# Fitting an antibody to a charged patch of helices and loop

An aspartate, a pair of glutamates, an arginine and a histidine share this site with a few hydrophobic side chains. Charged groups are well solvated, so a binder that covers them must make up for the water it displaces. The target is the plasmid maintenance system killer protein from Azospirillum, and the binder is an antibody Fv.

Target sequence: MAILSFADNRLEHLYRTEECPDIGADLRARILLALDRLNVVSHLQELKLPRSLRLSKDHREPNRFRIHVKDATWISFVWQHPDCLEVRLE

Starting Fv: VH: EVQLVQSGAEVKKPGESLNISCKASGYTYANQKFAWVRQLPGKGLEWMGIIYLGNSETRYSPSFQGQVTISADKSISTAYLQWRSLKASDSAVYYCARLGRGIGAAILWGRGTLVTVSS VL: QSVLTQPPSVSGAPGQRVTISCAGSSSNIGASNDVYWYQQLPGTAPKLLIYGNNKRRSGVPDRFSGSKSGTSASLAITGLQAEDEADYYCQSEPPSLMDPGVFGTGTKVTVL

Here is the predicted structure of the unmutated complex.
Amino acid sequence: MAILSFADNRLEHLYRTEECPDIGADLRARILLALDRLNVVSHLQELKLPRSLRLSKDHREPNRFRIHVKDATWISFVWQHPDCLEVRLE
Amino acid sequence: EVQLVQSGAEVKKPGESLNISCKASGYTYANQKFAWVRQLPGKGLEWMGIIYLGNSETRYSPSFQGQVTISADKSISTAYLQWRSLKASDSAVYYCARLGRGIGAAILWGRGTLVTVSS
Amino acid sequence: QSVLTQPPSVSGAPGQRVTISCAGSSSNIGASNDVYWYQQLPGTAPKLLIYGNNKRRSGVPDRFSGSKSGTSASLAITGLQAEDEADYYCQSEPPSLMDPGVFGTGTKVTVL
Repeated sequence: MAILSFADNRLEHLYRTEECPDIGADLRARILLALDRLNVVSHLQELKLPRSLRLSKDHREPNRFRIHVKDATWISFVWQHPDCLEVRLE
Repeated sequence: EVQLVQSGAEVKKPGESLNISCKASGYTYANQKFAWVRQLPGKGLEWMGIIYLGNSETRYSPSFQGQVTISADKSISTAYLQWRSLKASDSAVYYCARLGRGIGAAILWGRGTLVTVSS
Repeated sequence: QSVLTQPPSVSGAPGQRVTISCAGSSSNIGASNDVYWYQQLPGTAPKLLIYGNNKRRSGVPDRFSGSKSGTSASLAITGLQAEDEADYYCQSEPPSLMDPGVFGTGTKVTVL
């Protein structure tokens, strides 16, 4: 029940240091909230709520799912129970 | 932006008690870790201890165990550093810092609280 | 040995390269613990420059670089500038993230 890896170096930098000058403060905070949730969930179905996350599967890639953050911004990840791998911004 | 706001400078006498604070403005999350760091006049940085804000679990560096009390109030995102009986040798700048997620580095620092203990 | 030893001072002229060593042991840097670097400008709080041995924070110029080899780490500053005059501290990541880290002894960089 943790994020084991990122596929996006800029996203990992934001996660580790809370810094990303190219992203406005509101969106940064929402991305961090979403990542914090990914880091603590034990089962994929926990991400079905709140419904605003709009959990969906990326059929182009095995076990890749995505959740909505804000506007056009999504976070996708590979689910390897109970962990998240290859986390990136979409 | 997230900031760490520390309580103001203190002028105290030996034997007095003291409680200084560090409040995080903005976002709070369950595994948020704070640290207290001492800097004696003209000296380097010394890691005093860390606290997990959400459950108040605390770890002290060995030389500070039993010397101070680190505590937190998660409802107001605030960490505390407390002395029961100050000594002149406690005169220093005390920084609070927030550690990064899944790393042991201090990514955000308060401005420091100057504590002066003299007769 | 939990102490990370740094030279007390290094100096260089503007444009030169300086290197700050951080000597650890087999129990910290040699045990693959990550190394971090902090800058403390005079009269200010420290700030993190380098994390994960060699990863720069946003806004840190690429003339700052970190490296690690064996039981030691190093911070290099190329193209030295007047604003680089500060104290620099290394830190090793503790074996458990539940435990406090250890700071190095500190190095004053003087720009001549």

Every structure and binding outcome here is computed, and none is measured. Numbering runs sequentially along each chain, without an antibody scheme. Binder residues are marked heavy or light, and unmarked residues belong to the target. Each variant is built on the running best and compared with it.

## Heavy CDR3 and light CDR2 at the acidic loop

The first variant combines heavy p.Arg101Trp, heavy p.Ile107Asp and light p.Arg57Leu. Heavy Arg101 forms salt bridges with Glu18 and Asp36, heavy Ile107 rests against Thr17 and Glu18, and light Arg57 pairs with Glu19 and hydrogen-bonds to the Thr17 backbone. What do these edits do to the predicted strength of the complex?

They weaken it greatly, and no reliable pose emerges. Removing positive partners while adding a carboxylate beside Glu18 probably clashes with the site's acidity.

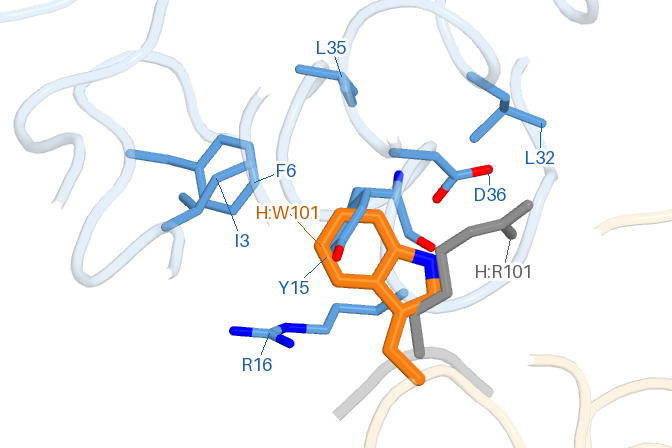
Heavy p.Arg101Trp is overlaid on the earlier pose near Tyr15, Arg16 and Asp36, with the old side chain gray, the new one orange and target residues blue. These views use one predicted model apiece and draw its polar contacts as dashes; a bond that most other predictions lack is treated as absent in the text.

Next come heavy p.Lys33Arg, light p.Ser58Asp and light p.Gly101Ala. Only light Ser58 has steady contacts, hydrogen-bonding to His13, making a backbone hydrogen bond with Glu19, and lying against Glu19 and Pro21. Is the binder predicted to become less sticky?

No, stickier, and these edits carry forward. Light Asp58 keeps the serine's contacts despite the like charge of Glu19 nearby, and the other new residues make no steady contact. The contacts do not explain the gain.

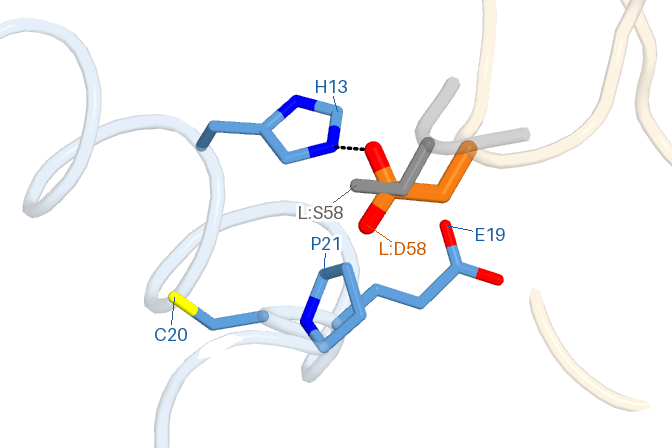
Light p.Ser58Asp is shown with His13, Glu19 and Pro21.

Consider heavy p.Arg98Lys, heavy p.Arg101Lys and light p.Tyr51Thr. Both arginines pair with Glu18, heavy Arg101 also reaches Asp36, and light Tyr51 hydrogen-bonds to His13 and touches Thr17. If these edits are made, does predicted binding suffer?

Yes, severely, leaving no dependable pose. Charge is conserved, so the loss may reflect arginine's broader hydrogen-bonding head, the missing tyrosine ring, or both.

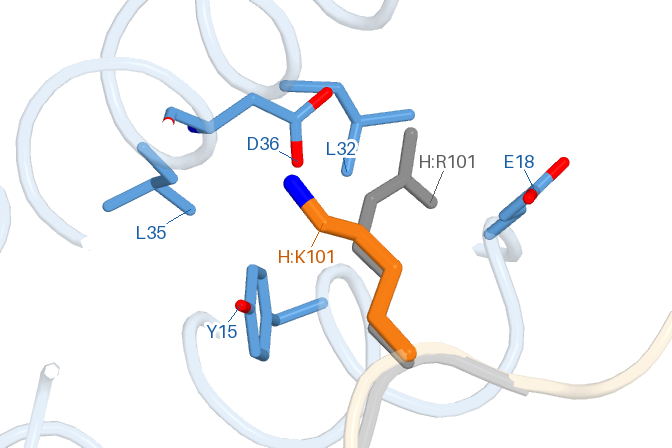
Heavy p.Arg101Lys is overlaid on the earlier pose beside Tyr15, Glu18 and Asp36.

Heavy p.Gly100Gln replaces a glycine that grazes Arg16, while light p.Arg57Tyr replaces the salt-bridge partner of Glu19. With both, is the binder expected to hold on more firmly?

No, far less firmly, and its placement is uncertain. Glutamine may crowd the space beside Arg16, though the lost charge could contribute.

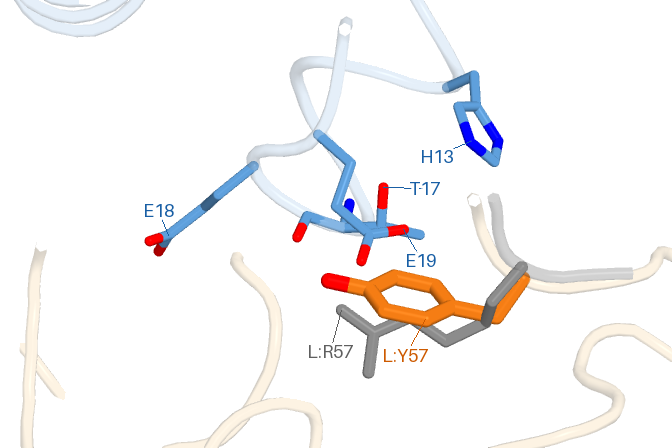
Light p.Arg57Tyr is overlaid on the earlier pose near Thr17, Glu18 and Glu19.

Light p.Arg57Pro and light p.Asp58Ser alter neighbors, the first paired with Glu19 and the second touching His13, Glu19 and Pro21. True or false: this variant and the running best are predicted to bind about equally?

False; the variant is predicted to bind worse. Light Pro57 leans on Thr17, light Ser58 stays against Glu19 and Pro21, and heavy Tyr27 gains contact with Leu32. These probably fail to repay the lost Glu19 salt bridge and His13 hydrogen bond.

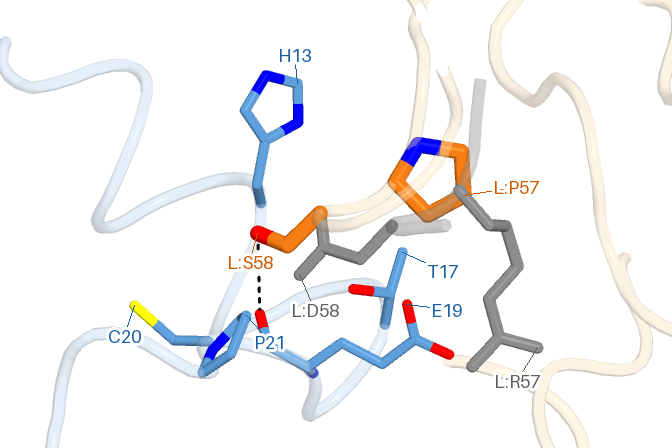
Light p.Asp58Ser and light p.Arg57Pro appear with His13, Thr17, Glu19 and Pro21.

## Between the acidic loop and the Asp36 helix

Take heavy p.Tyr29Asn, light p.Arg57Thr and light p.Asp58Arg. Heavy Tyr29 rests on Asp36, light Arg57 pairs with Glu19, and light Asp58 hydrogen-bonds to His13. What happens to the modelled strength of the complex?

It drops sharply, with no trustworthy pose. Shifting the arginine along by one position apparently cannot make up for the side chains removed.

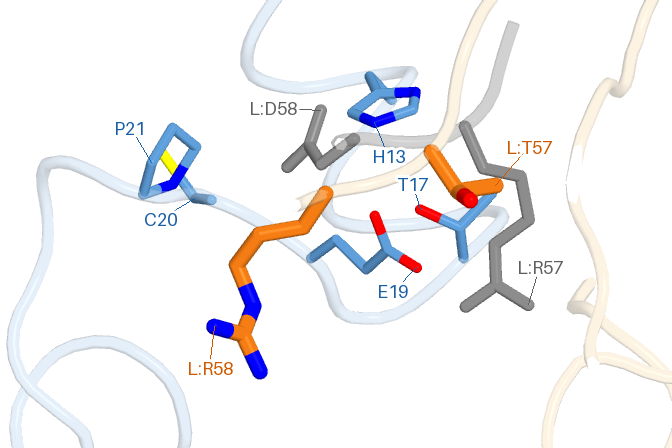
Light p.Asp58Arg and light p.Arg57Thr appear with His13, Thr17, Glu19 and Pro21.

Another variant carries heavy p.Tyr27Phe, heavy p.Gly100Tyr and light p.Arg56Asn. Heavy Tyr27 touches Leu33 and hydrogen-bonds to Asp36, while heavy Gly100 and light Arg56 only brush Arg16 and His13, respectively. Does the binder become less sticky in the prediction?

Yes, much less, and no clear pose remains. Phenylalanine lacks the hydroxyl that serves Asp36, and a ring in place of glycine may crowd or reshape heavy CDR3.

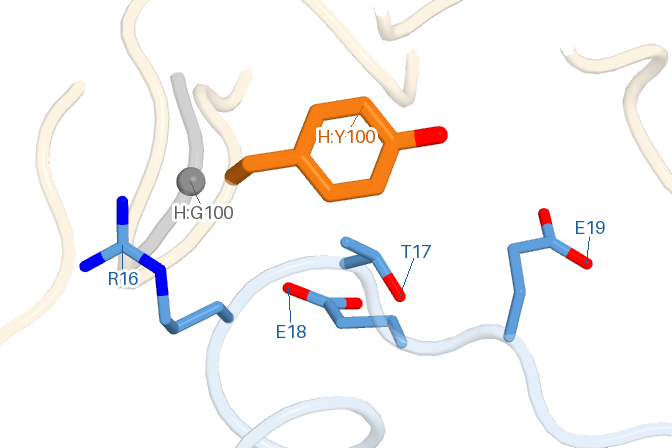
Heavy p.Gly100Tyr is shown with Arg16, Thr17, Glu18 and Glu19.

Heavy p.Gly102Tyr enlarges a residue that skims Arg16, and light p.Asp58Glu lengthens the acid lying against His13, Glu19 and Pro21. Does computed binding suffer?

Yes, it does. Heavy Tyr102 meets Tyr15 and hydrogen-bonds to Asn39, while light Glu58 touches His13 and Pro21 but leaves Glu19. Meanwhile heavy Tyr27 loses Leu33 and Asp36, and heavy Tyr29 loses Asp36. The new contacts may come at the price of displacing heavy CDR1.

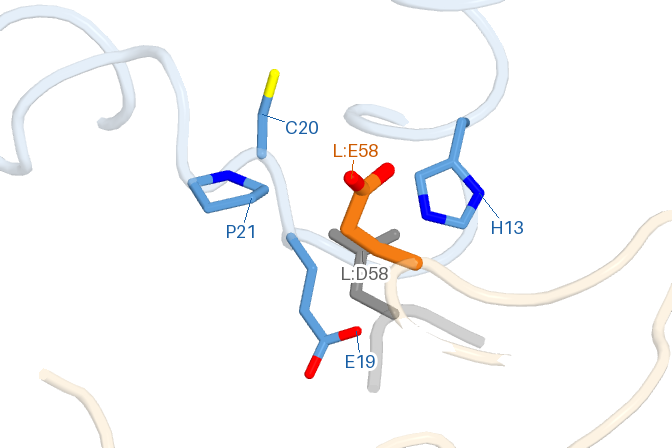
Light p.Asp58Glu is shown with His13, Glu19 and Pro21.

Heavy p.Ala106Leu changes a residue with no lasting target contact, and light p.Arg57Met removes the charge paired with Glu19. Is this variant expected to grip more firmly?

No, about as firmly as before, so the running best stays. Heavy Leu106 makes no steady contact, and light Met57 lies along Thr17 and Glu19. Heavy Tyr27 gains Leu32, and heavy Arg101 gains a backbone-to-backbone hydrogen bond with Arg16. The Glu19 salt bridge seems replaceable here, perhaps by packing from a long, flexible side chain.

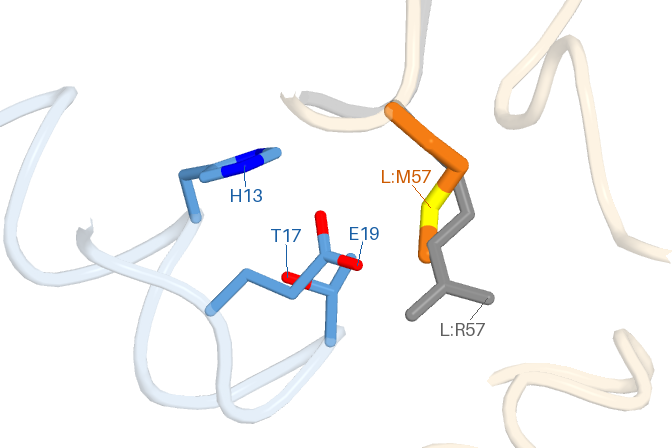
Light p.Arg57Met is shown with His13, Thr17 and Glu19.

Now combine heavy p.Tyr29Phe, heavy p.Arg98Gly and heavy p.Arg101Ser. The tyrosine touches Asp36, both arginines pair with Glu18, and heavy Arg101 also pairs with Asp36. True or false: predicted binding stays about equal?

False; it is far worse, without a credible pose. Glycine and serine offer neither the reach nor the charge for those salt bridges, which probably matters more than the lost hydroxyl.

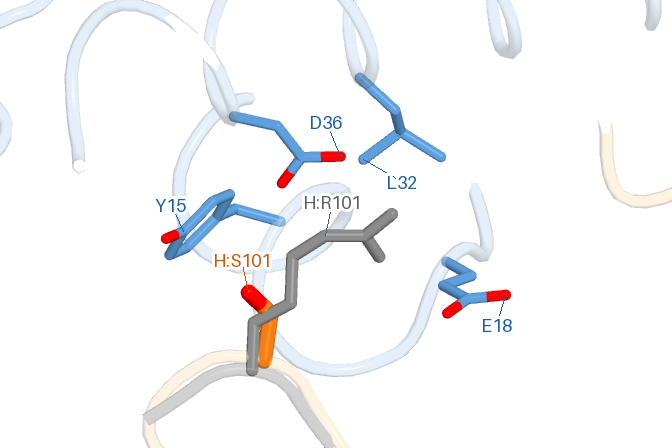
Heavy p.Arg101Ser is overlaid on the earlier pose near Tyr15, Glu18, Leu32 and Asp36.

## Heavy CDR1, heavy CDR3 and the light-chain flank

Heavy p.Tyr27Arg replaces the ring that touches Leu33 and hydrogen-bonds to Asp36, and heavy p.Tyr52Asn replaces one with no steady contact. What does the pair do to the predicted strength of the complex?

It strengthens it, and both edits join the running best. Heavy Arg27 lies against Leu33 and Asp36, forms a salt bridge with Asp36 and hydrogen-bonds to the Leu32 backbone. Heavy Asn52 has no steady contact, so the new charge pair is the likelier cause, although neither edit is tested alone.

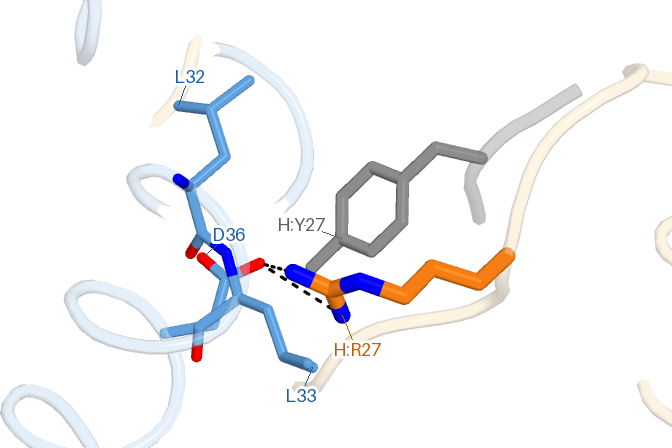
Heavy p.Tyr27Arg is shown with Leu32, Leu33 and Asp36.

Consider heavy p.Arg98Lys, heavy p.Gly100Ala and heavy p.Ala106Leu. The arginine pairs with Glu18, the glycine grazes Arg16, and the alanine has no stable contact. Is the binder predicted to become less sticky?

No, stickier, and this becomes the running best. Heavy Lys98 keeps the Glu18 salt bridge, heavy Ala100 settles against Arg16, and heavy Leu106 has no stable contact. Hydrogen bonds from heavy Arg27 and light Arg57 to the target backbone disappear. A methyl group may fill space too tight for glutamine or tyrosine, but the credit cannot be divided among these edits.

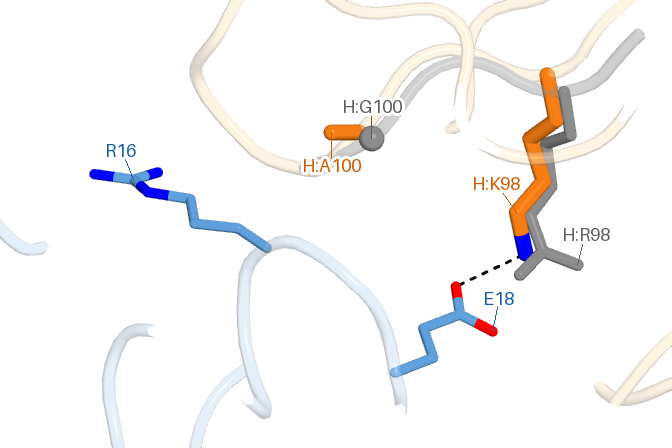
Heavy p.Arg98Lys and heavy p.Gly100Ala appear with Arg16 and Glu18.

Heavy p.Asn31Tyr alters a residue that brushes Asn39. Heavy p.Arg101Glu alters one that touches Tyr15, makes a backbone hydrogen bond with Arg16, and bridges Glu18 and Asp36. If both are made, does modelled binding suffer?

Yes, heavily, and the pose is unresolved. A carboxylate between Glu18 and Asp36 probably turns attraction into repulsion.

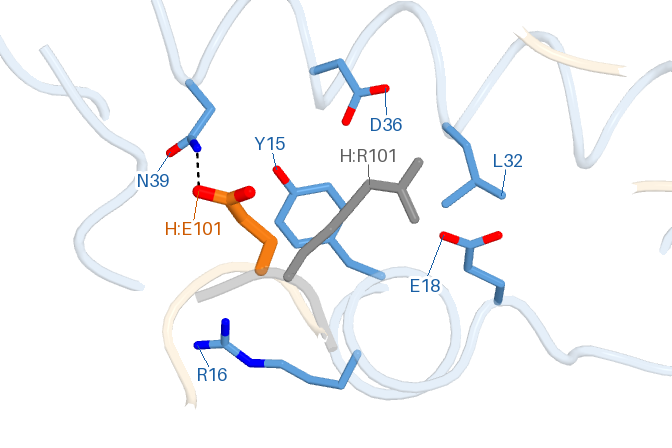
Heavy p.Arg101Glu is shown with Tyr15, Arg16, Glu18 and Asp36.

Take heavy p.Asn31Tyr, heavy p.Ile107His and light p.Asp58Leu. The asparagine skims Asn39, the isoleucine touches Thr17 and Glu18, and the aspartate hydrogen-bonds with His13 and Glu19. Is a firmer hold predicted?

No, a far weaker one. Yet heavy Tyr31 hydrogen-bonds to Asp36 and touches Val40, heavy His107 keeps the old contacts and hydrogen-bonds to the Thr17 backbone, and heavy Arg101 gains packing against Glu18. Light Leu58 touches Glu19 and Pro21 without hydrogen bonds. That loss, or the cost of burying histidine, may contribute, but the contacts hardly explain so large a drop.

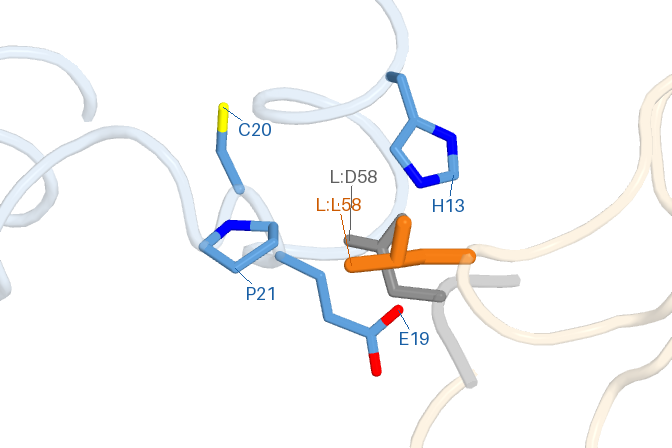
Light p.Asp58Leu is shown with His13, Glu19 and Pro21.

Heavy p.Ala30Phe and heavy p.Asn31Arg change residues that graze Val40 and Asn39, respectively, while heavy p.Arg101His changes the bridge between Glu18 and Asp36. True or false: this variant roughly matches the running best in predicted binding?

False; it falls far below, with no reliable placement. Histidine is shorter than arginine and mostly neutral, so it probably cannot serve both acids. The added bulk in heavy CDR1 may also interfere.

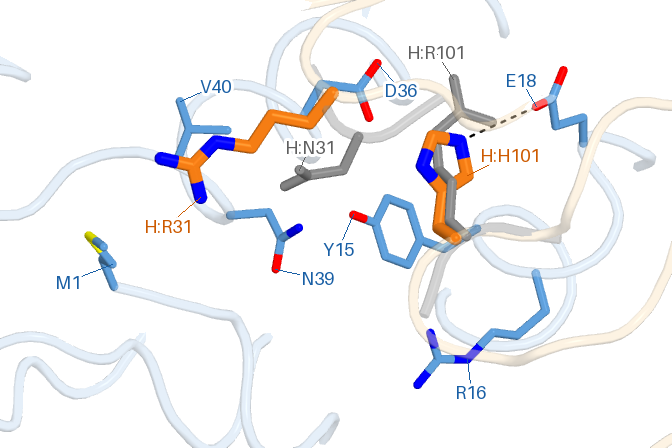
Heavy p.Arg101His and heavy p.Asn31Arg appear with Glu18, Asp36, Asn39 and Val40.

Heavy p.Arg27Ser, heavy p.Lys98Phe and light p.Asp58Gly replace partners of Asp36, Glu18 and His13, respectively. What do they do to the computed strength of the complex?

They weaken it greatly, and no convincing pose is found. Losing salt bridges at both the helix and the loop is a plausible reason.

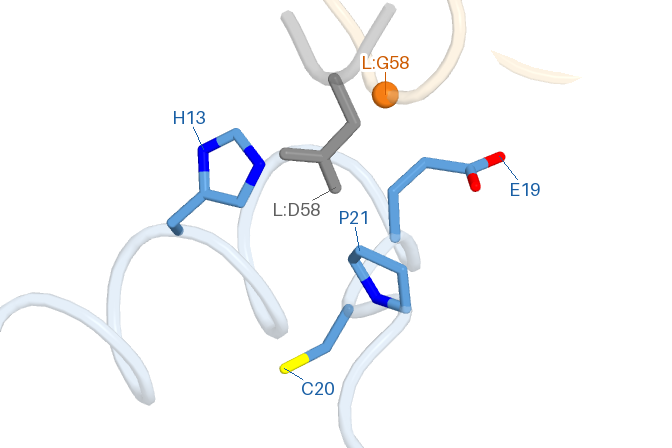
Light p.Asp58Gly is shown with His13, Glu19 and Pro21.

Consider heavy p.Arg27Leu, heavy p.Asn31Gln and light p.Tyr51Leu. The arginine touches Leu33 and pairs with Asp36, and the asparagine brushes Asn39. The tyrosine lies across His13, Arg16 and Thr17, hydrogen-bonding to His13. Does predicted binding suffer?

Yes, badly, and the pose is uncertain. Leucine supplies hydrophobic surface but neither charge nor a hydroxyl, which suggests that packing alone is insufficient at one or both of its positions.

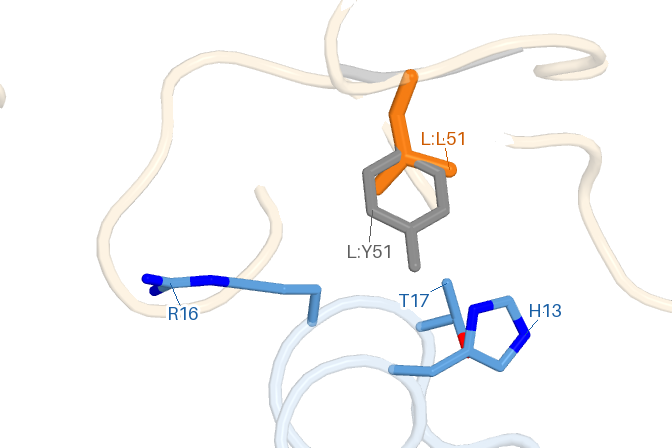
Light p.Tyr51Leu is overlaid on the earlier pose beside His13, Arg16 and Thr17.

## The whole interface

The best design overall carries heavy p.Tyr27Arg, p.Lys33Arg, p.Tyr52Asn, p.Arg98Lys, p.Gly100Ala and p.Ala106Leu, with light p.Ser58Asp and p.Gly101Ala. It is predicted to bind far better than the start, through a confidently modelled interface.

Its sequence: VH: EVQLVQSGAEVKKPGESLNISCKASGRTYANQRFAWVRQLPGKGLEWMGIINLGNSETRYSPSFQGQVTISADKSISTAYLQWRSLKASDSAVYYCAKLARGIGALILWGRGTLVTVSS VL: QSVLTQPPSVSGAPGQRVTISCAGSSSNIGASNDVYWYQQLPGTAPKLLIYGNNKRRDGVPDRFSGSKSGTSASLAITGLQAEDEADYYCQSEPPSLMDPAVFGTGTKVTVL

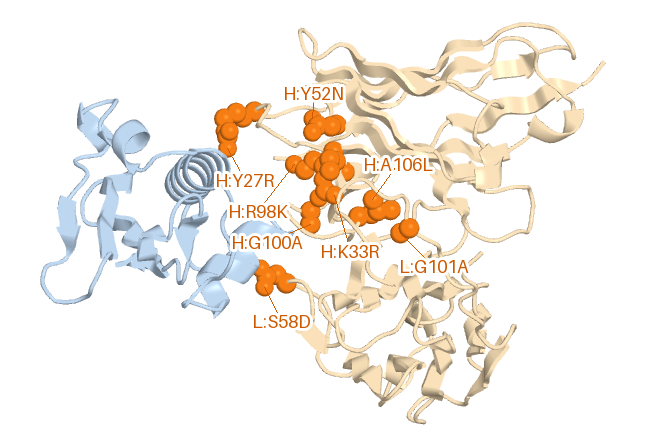
The whole final complex shows the target in pale blue, the binder in pale orange and side chains that differ from the start as orange spheres.

The predictions favor long, positive side chains facing Glu18 and Asp36: arginine at heavy 27, lysine or arginine at heavy 98, and especially heavy Arg101, which spans both acids. Every variant replacing heavy Arg101 fares far worse, although each carries other edits too.

Around these charges, they favor a small alanine at heavy 100, which joins heavy Ile103 against Arg16, along with heavy Tyr29 against Asp36 and heavy Ile107 against Thr17 and Glu18. Light Tyr51 and light Asp58 supply hydrogen bonds to His13, while light 57 appears to accept arginine or methionine. The predictions argue against acidic or neutral replacements for the heavy chain's salt-bridging residues, bulk at heavy 100, and new peripheral contacts that cost heavy CDR1 its hold on Asp36.